# Mutating an antibody against a Variovorax winged helix protein

The target was a winged helix DNA-binding domain-containing protein from Variovorax, and the sequence used may be just one domain of it. The binder was an antibody Fv, a pair of heavy and light variable domains.

Target sequence: MPLYFLMKLKHVQLPLRVNTPEEIRLVSVLKATGLIEAEIHALESIGRYIPSQAATVICITEEGTAKLDSWIGDRAPIRRRA

Starting design: VH: QVQLQESGPGLVKPSETLSLTCTVSGFSVSDHNLHWVRQAPGKGLEWLGVILRSGSTEYNTPFTSRLTISVDTSKNQFSLKLSSVTAADTAVYYCARRYLAALDHWGQGTLVTVSS VL: EIVLTQSPDFQSVTPKEKVTITCRASQSVNHLLHWYQQKPDQSPKLLIKHISQLESGIPSRFSGSGSGTDFTLTINSLEAEDAATYYCQQSKSYPWTFGQGTKLEIK

Computed backbone of the complex, before any changes:
Amino acid sequence: MPLYFLMKLKHVQLPLRVNTPEEIRLVSVLKATGLIEAEIHALESIGRYIPSQAATVICITEEGTAKLDSWIGDRAPIRRRA
Amino acid sequence: QVQLQESGPGLVKPSETLSLTCTVSGFSVSDHNLHWVRQAPGKGLEWLGVILRSGSTEYNTPFTSRLTISVDTSKNQFSLKLSSVTAADTAVYYCARRYLAALDHWGQGTLVTVSS
Amino acid sequence: EIVLTQSPDFQSVTPKEKVTITCRASQSVNHLLHWYQQKPDQSPKLLIKHISQLESGIPSRFSGSGSGTDFTLTINSLEAEDAATYYCQQSKSYPWTFGQGTKLEIK
């Protein structure tokens, strides 16, 4: 789930490098929707075989933060009451 | 080759609307968040606002009532309108592209003078 | 709004000297602190993004360091072409803000 992955990104130190195909796909979706800034890299292949990719997540955008806050508000009790 | 270029009238009368267009090449306006920044003569840089790929906008606080940023994907352009201008709006206006949370490419800038 | 305060505002420098410019943020900007160079009558140019990453084509005499709220741009052996105004800028929060600028002149 892209939003679940976005929530995980909020709780880790950025920049974050990821290198599994599933993570790269999630980063690509979040990047394309403007919720994060990220770079998709081509990795050097071992030998001349299959190029692999990685992605580096730079930040969660203000739009991403707002989207995550709206999504968390729907799923969690209001715990931030004054 | 990534390029941005501002265009528009260099002279605007007080109380009228300042209108500028940024024409871009080497990328599509639909693929990037796009910013306007200005610089009054002899002064520092002032961020004006952004239009996001979603079409949403964010404006610097002093400009929220006067500033409109828009995009025209068919012309690969984005625009700035600043209403009710005064002499304080005299500045060089820059368009700029966001990449990886920084402004990696800027236009040449265009001077807009607000005078009677 | 995050205020960025640069120091010094102005510095006159002899070629080949080391120059240090500081930028202090009023609250944490994480790693989202960038440096721009603006030569007279030119548009700003991105020098360094994310505290310390040099942009392609930027000479290695430029470097950036710092974390959180305190950041430094260093020019190791100033060259005449480095006479410019330097700005830090944060992209952590809207509104995006610039420091007031540091003008370097050559003696």
């Amino acid at each position: 789930m892209p939003l679940y992955f976005l929530m995980k990104l909020k709780h880790v130190q950025l920049p974050l490098r990821v290198n599994t195909p599933e993570e790269i796909r999630l980063v690509s979706v979040l990047k394309a929707t403007g919720l994060i800034e990220a770079e998709i890299h081509a990795l050097e292949s071992i030998g001349r075989y299959i190029p692999s990719q990685a992605a580096t997540v730079i930040c969660i955008t203000e739009e991403g933060t707002a989207k995550l806050d709206s999504w968390i508000g729907d799923r969690a009790p209001i715990r931030r009451r004054a | 080759q990534v390029q941005l270029q501002e265009s528009g009238p260099g002279l605007v009368k007080p109380s009228e609307t300042l209108s500028l267009t940024c024409t871009v090449s080497g990328f599509s306006v639909s693929d990037h968040n796009l910013h306007w920044v200005r610089q009054a003569p002899g002064k520092g840089l002032e961020w004006l606002g952004v239009i996001l790929r979603s079409g949403s906008t964010e404006y610097n606080t002093p400009f929220t009532s006067r500033l409109t940023i828009s995009v025209d994907t068919s012309k690969n352009q984005f625009s700035l309108k600043l209403s009710s201008v005064t002499a304080a709006d005299t500045a060089v206006y820059y368009c700029a592209r966001r990449y990886l949370a920084a402004l990696d490419h800027w236009g040449q800038g265009t001077l807009v003078t607000v005078s009677s | 709004e995050i205020v960025l305060t640069q120091s010094p505002d102005f510095q006159s420098v002899t070629p080949k000297e080391k120059v240090t410019i500081t930028c202090r943020a009023s609250q944490s900007v994480n790693h989202l602190l960038h440096w721009y160079q603006q030569k007279p009558d030119q548009s700003p140019k991105l020098l360094i993004k994310h505290i310390s990453q040099l942009e392609s084509g930027i000479p290695s005499r430029f470097s950036g360091s710092g974390s959180g709220t305190d950041f430094t741009l260093t020019i190791n052996s100033l060259e005449a072409e480095d006479a410019a105004t330097y700005y830090c800028q944060q992209s952590k929060s809207y509104p995006w803000t610039f420091g007031q600028g540091t003008k370097l002149e050559i003696k």

The site combined acidic side chains, exposed backbone and a hydrophobic patch. It ran across the strand residues E37, A38, E39, I58 and C59, the loop residues L14 and P15, and the helices around K31 and E62. Target residues carry no prefix here, while H: and L: mark the antibody's heavy and light chains, each numbered sequentially.

All structures and outcomes below came from computational prediction, and none was measured in a lab. Each mutant was built on the best design so far and compared with it.

Mutant 1. H:A101H enlarged a CDR-H3 alanine that only grazed E37 and C59. Under this mutation, predicted binding was far worse. The model could not place the antibody reliably, perhaps because a histidine ring needed more room than the two strands allowed.

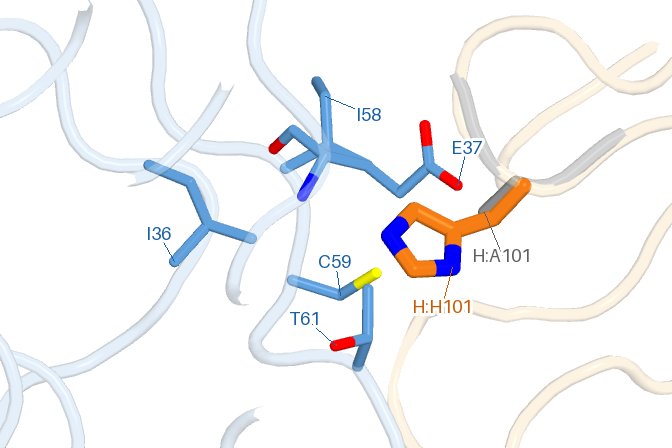
H:A101H is overlaid on the earlier pose near target E37, I58 and C59, with the old side chain gray, the new one orange and target residues blue. In every panel, a dashed line is a polar contact in that particular model; the text follows the consensus of the predictions, so the two can differ.

Mutant 2. H:R53I+H:L100W+L:L32Y changed three contacts. In CDR-H2, H:R53 had hydrogen-bonded to the K31 backbone, while H:L100 rested against A38 and E39, and L:L32 against C59. The prediction: a far worse binder. No dependable complex emerged. Crowding by the two aromatic rings or loss of the hydrogen bond could have been responsible.

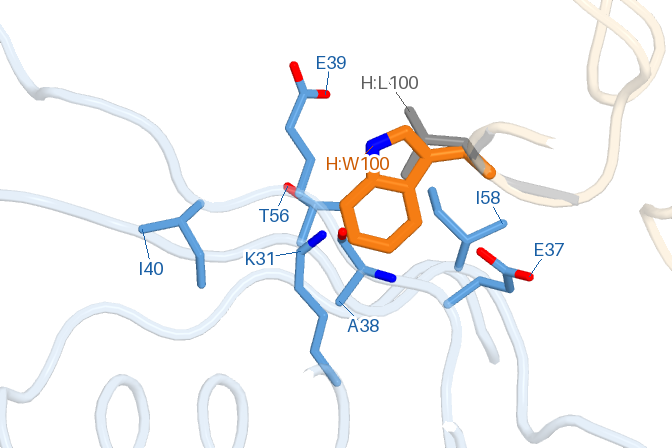
H:L100W is overlaid on the earlier pose beside target E37, A38 and E39.

Mutant 3. H:R53W+L:H31L replaced the arginine that bonded to K31 and a CDR-L1 histidine that lay against L14, P15 and I58 while hydrogen-bonding to the I58 backbone. Once these were introduced, the antibody became a far weaker binder in the model. Its placement was uncertain, and a plausible cause was that neither hydrophobic replacement could reproduce the original bond to the target's backbone.

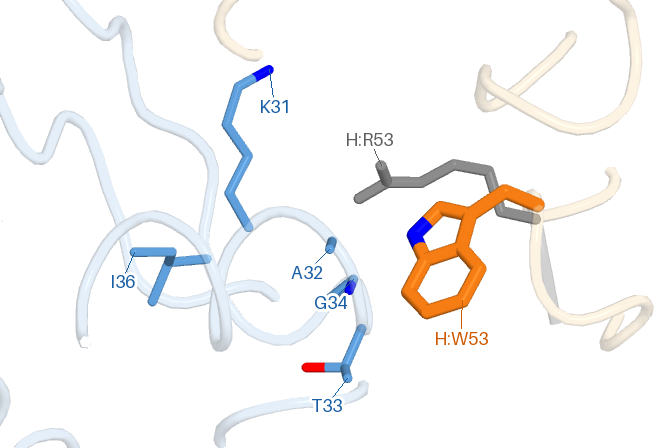
H:R53W is overlaid on the earlier pose near target K31, A32 and G34.

Mutant 4. H:R98H exchanged a CDR-H3 arginine that formed a salt bridge with E37. As I read the prediction, this was a gain for binding. The histidine hydrogen-bonded to E37, suggesting that in this setting a compact polar group suited the glutamate better than a long charged one. This mutant became the best design so far.

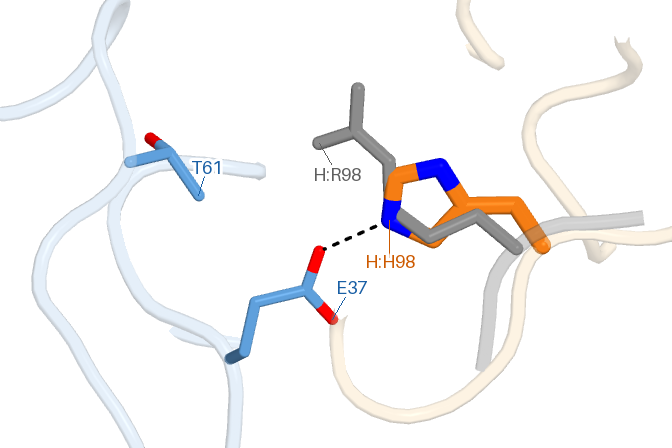
H:R98H is shown with target E37 and T61.

Mutant 5. L:H31K+L:H50Y altered both histidines around I58: L:H31, which also touched L14 and P15, and L:H50 in CDR-L2. With this pair, computed binding was far worse. No clear binding geometry remained. A flexible lysine may have been a poor substitute for a flat ring on this hydrophobic patch, though the bulkier tyrosine could also have interfered.

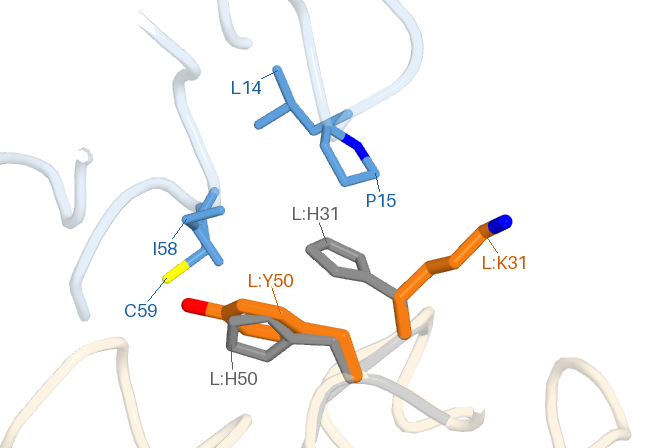
L:H31K+L:H50Y is overlaid on the earlier pose with target L14, P15, I58 and C59.

Mutant 6. H:H98R+L:Y94L restored arginine in place of the histidine bonded to E37, and replaced a CDR-L3 tyrosine that leaned on E62 and bonded to it through its backbone. The modelled result: a better binder. H:R98 now made salt bridges with both E37 and E62, while L:L94 only brushed E62. H:L52 settled against E62 and H:S54 engaged E63, although H:A101 and L:L32 lost their packing on E37 and C59, respectively. Only L:Y94L separated this design from the start, so removing the tyrosine probably opened E62 to the heavy chain. The design was carried forward.

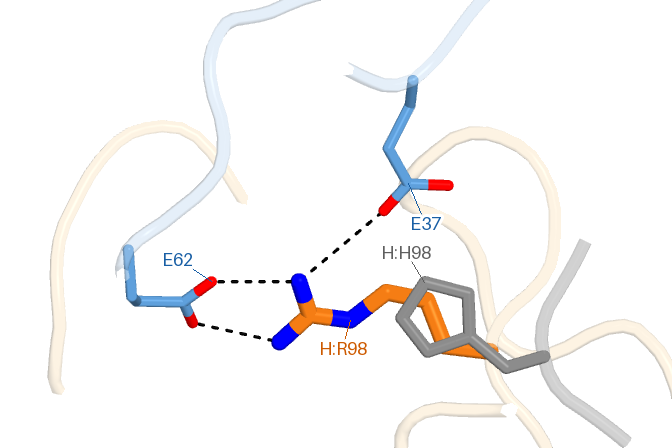
H:H98R is shown with target E37 and E62.

Mutant 7. H:L100N+L:H31A changed the leucine covering A38 and E39 and the histidine that by now bonded to the backbones of both L14 and I58. With these in place, the antibody was predicted to bind far more weakly. The model found no convincing arrangement. Asparagine likely offered too little hydrophobic surface, and an alanine side chain cannot hydrogen-bond, but the two effects were not separated.

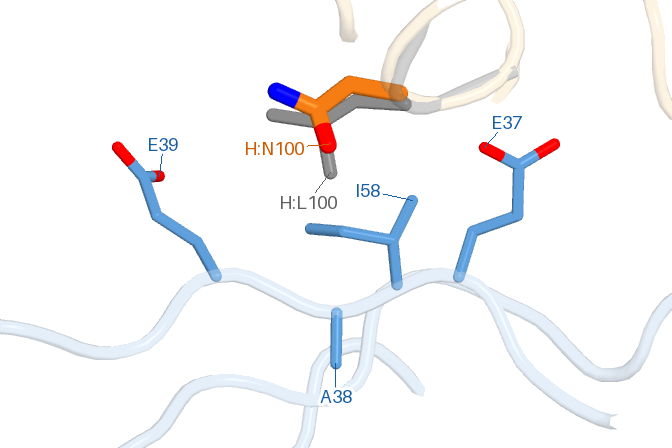
H:L100N is overlaid on the earlier pose with target E37, A38, E39 and I58.

Mutant 8. H:Y99K+L:Q53T replaced a tyrosine that skimmed E37 and a glutamine with no lasting target contact. To my eye, this was a non-event for predicted binding. The lysine scarcely reached E37 and the threonine stayed clear, so a positive charge merely near a glutamate apparently added little. Mutant 6 remained the best design so far.

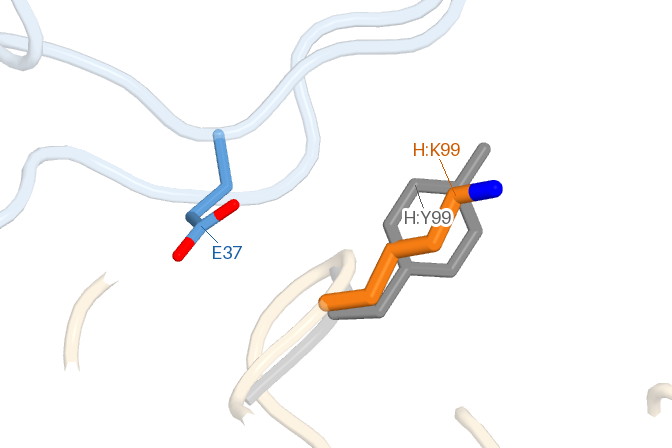
H:Y99K is shown beside target E37.

Mutant 9. H:R98K+L:L32V swapped the arginine bridging E37 and E62 and shortened a leucine that lightly touched I58 and C59. Under these mutations, expected binding was far worse. There was no trustworthy pose to inspect. Lysine keeps the charge but lacks arginine's reach and broad hydrogen-bonding head, which may have mattered, although the valine could share the blame.

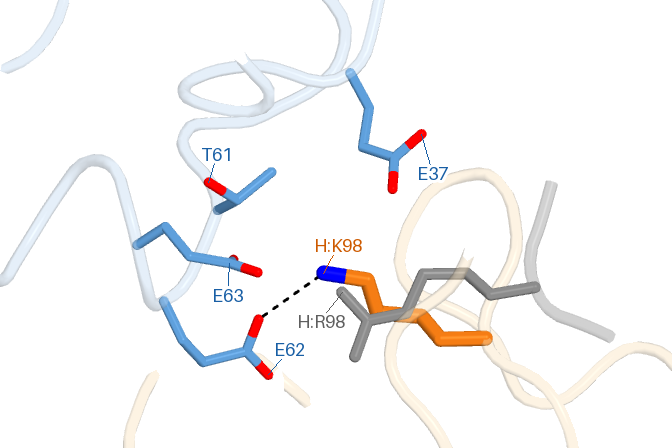
H:R98K is shown with target E37, T61, E62 and E63.

Mutant 10. H:N33R+H:Y99K+L:Q53T changed a CDR-H1 asparagine at the fringe of E63, along with the tyrosine near E37 and the noncontacting glutamine. The computed verdict: a better binder. H:R33 formed a salt bridge with E63, lay against T61 and hydrogen-bonded to the G34 backbone. The H:R53 backbone bonded to E63 as H:S54 let go, and H:L100 gained packing on E37. Since the other two mutations had changed little in mutant 8, the gain probably came from an arginine long enough to reach both the acid and the backbone. All three were carried forward.

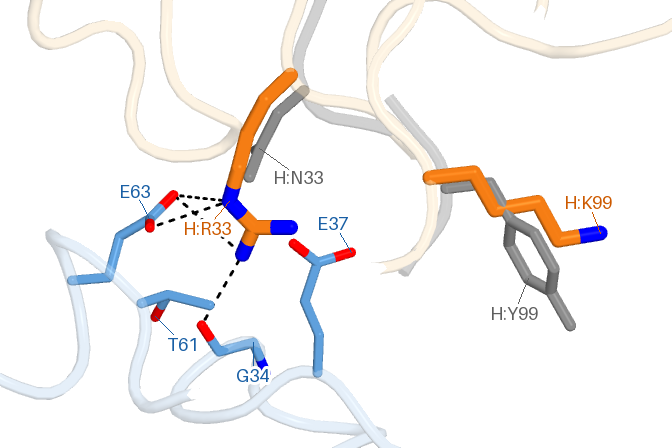
H:N33R+H:Y99K is shown with target G34, E37, T61 and E63.

Mutant 11. H:L100F+L:L94Y put aromatic rings in place of two leucines, one spread across E37, A38 and E39 and the other just reaching E62. Once they were introduced, the antibody became a far weaker predicted binder. Its position on the target was unresolved. Tyrosine had already looked less favorable at L:94, and phenylalanine may have fitted the strand poorly.

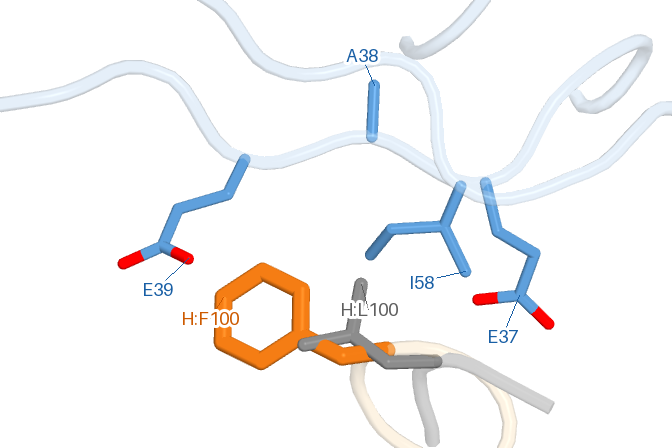
H:L100F is shown with target E37, A38, E39 and I58.

Mutant 12. H:K99R+L:W96T changed the lysine grazing E37 and a CDR-L3 tryptophan that made no consistent target contact. The way I saw the prediction, this was a large loss for binding. Neither new residue added a contact. H:R98 regained a salt bridge with E37, but H:R33 lost G34 and T61, and H:L52 came off E62. The tryptophan may have supported those heavy-chain loops from within the antibody.

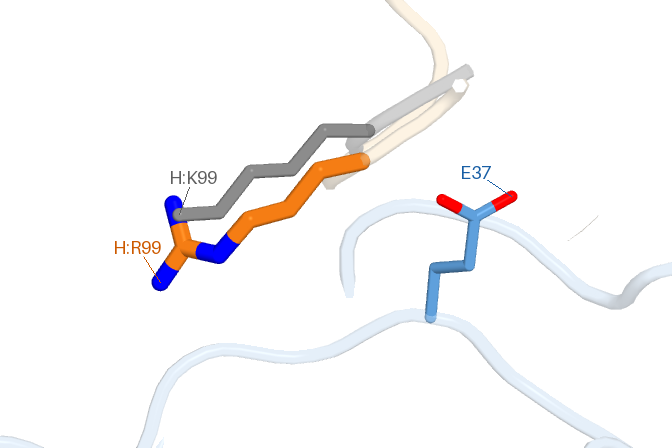
H:K99R is shown next to target E37.

Mutant 13. H:K99S+L:L32P replaced the same lysine and the leucine at the edge of I58 and C59. Under this pair, modelled binding was far worse. The serine still grazed E37, and the proline made no stable contact. H:R98 again paired with E37, but L:H31 lost its hold on L14, and H:R53 lost a bond to the A32 backbone. Proline may have distorted CDR-L1 beside the histidine, although it was not tested alone.

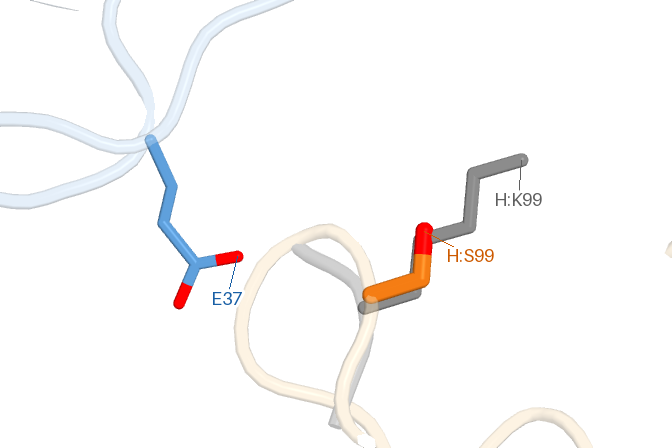
H:K99S is shown with target E37.

Mutant 14. H:K99R changed only the lysine at the margin of E37. The prediction: essentially no change in binding. Arginine made just glancing contact with E37 and E39, and it was not kept. This pointed to L:W96T as the likely source of the loss in mutant 12.

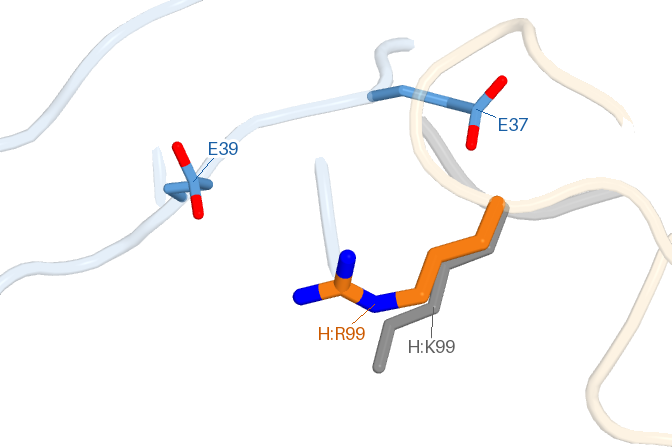
H:K99R is shown with target E37 and E39.

Mutant 15. H:L52R+H:R53H+L:H50V replaced, in order, a leucine against E62 and E63, an arginine bonded to A32 and E63, and a histidine against I58. With all three introduced, the antibody was expected to bind far more weakly. H:R52 formed a salt bridge with E63 and H:R98 with E37, L:V50 still met I58, and L:L32 gained packing on C59. However, H:H53 left the target, H:L100 lost packing on E37, and L:H31 lost it on I58. The added charge pairs apparently could not offset those losses.

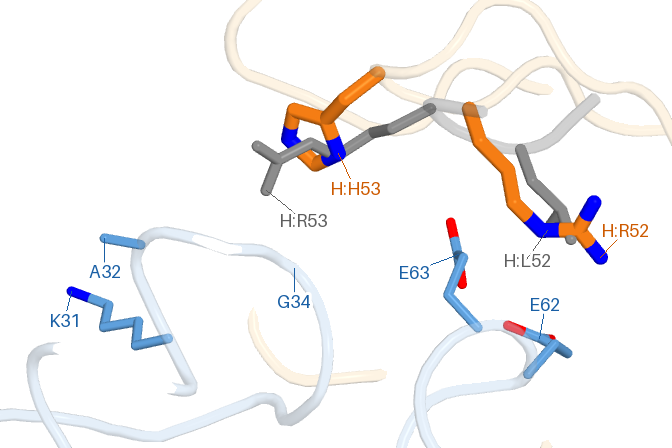
H:L52R+H:R53H is shown with target K31, A32, E62 and E63.

Mutant 16. H:L52V+H:R98L+H:L100V shortened the leucine against E62 and E63, removed the arginine paired with E62, and shortened the leucine across E37, A38 and E39. In my reading, this was a large loss for predicted binding. The model settled on no reliable complex, plausibly because a salt bridge was gone and both valines had less reach.

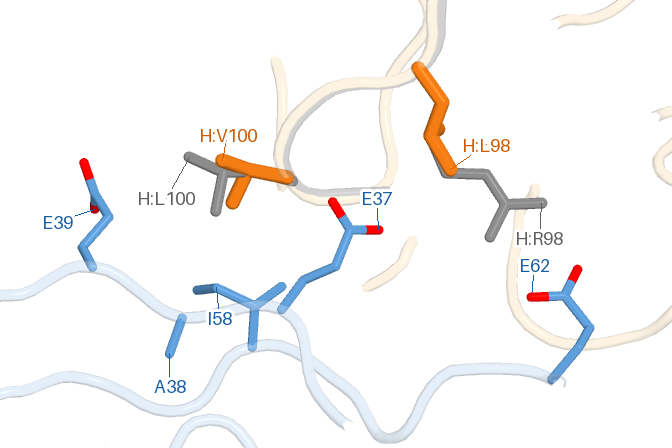
H:R98L+H:L100V is overlaid on the earlier pose with target E37, A38, E39 and E62.

The best design overall was mutant 10, which differed from the start by H:N33R+H:Y99K+L:Q53T+L:Y94L. It was predicted to bind far better than the start, with a confidently modelled interface.

Final design: VH: QVQLQESGPGLVKPSETLSLTCTVSGFSVSDHRLHWVRQAPGKGLEWLGVILRSGSTEYNTPFTSRLTISVDTSKNQFSLKLSSVTAADTAVYYCARRKLAALDHWGQGTLVTVSS VL: EIVLTQSPDFQSVTPKEKVTITCRASQSVNHLLHWYQQKPDQSPKLLIKHISTLESGIPSRFSGSGSGTDFTLTINSLEAEDAATYYCQQSKSLPWTFGQGTKLEIK

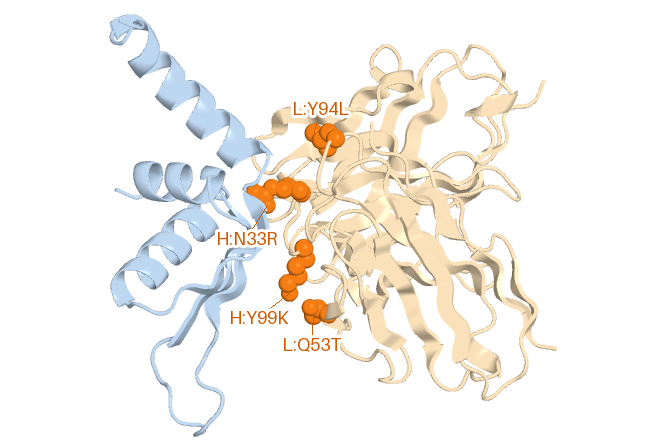
The whole final complex is shown with the target pale blue, the antibody pale orange and the side chains that differ from the start as orange spheres.

On the target's acidic helix, the predictions favored arginine at H:33 for E63 and at H:98 for E62, with leucine at H:52 lying against both. Histidine beat arginine at H:98 while L:94 was tyrosine, but arginine combined with leucine at L:94 did better still. Elsewhere, the favored design used H:R53 to bond to the A32 backbone, a medium-sized hydrophobic leucine at H:100 across the E37 to E39 strand, and a small alanine at H:101. Histidines at L:31 and L:50 covered I58, with L:H31 also holding the L14 and P15 loop. Apart from H:98 and H:101, the evidence for these positions came from combined mutations.

The predictions argued against adding bulk at H:101 and, less directly, against replacing H:L100 or L:H31, putting proline at L:32, or removing L:W96 despite its lack of target contact. H:99 and L:53 tolerated some change. Positive charge seemed to help only where it reached a partner and left the surrounding packing and backbone hydrogen bonds largely intact.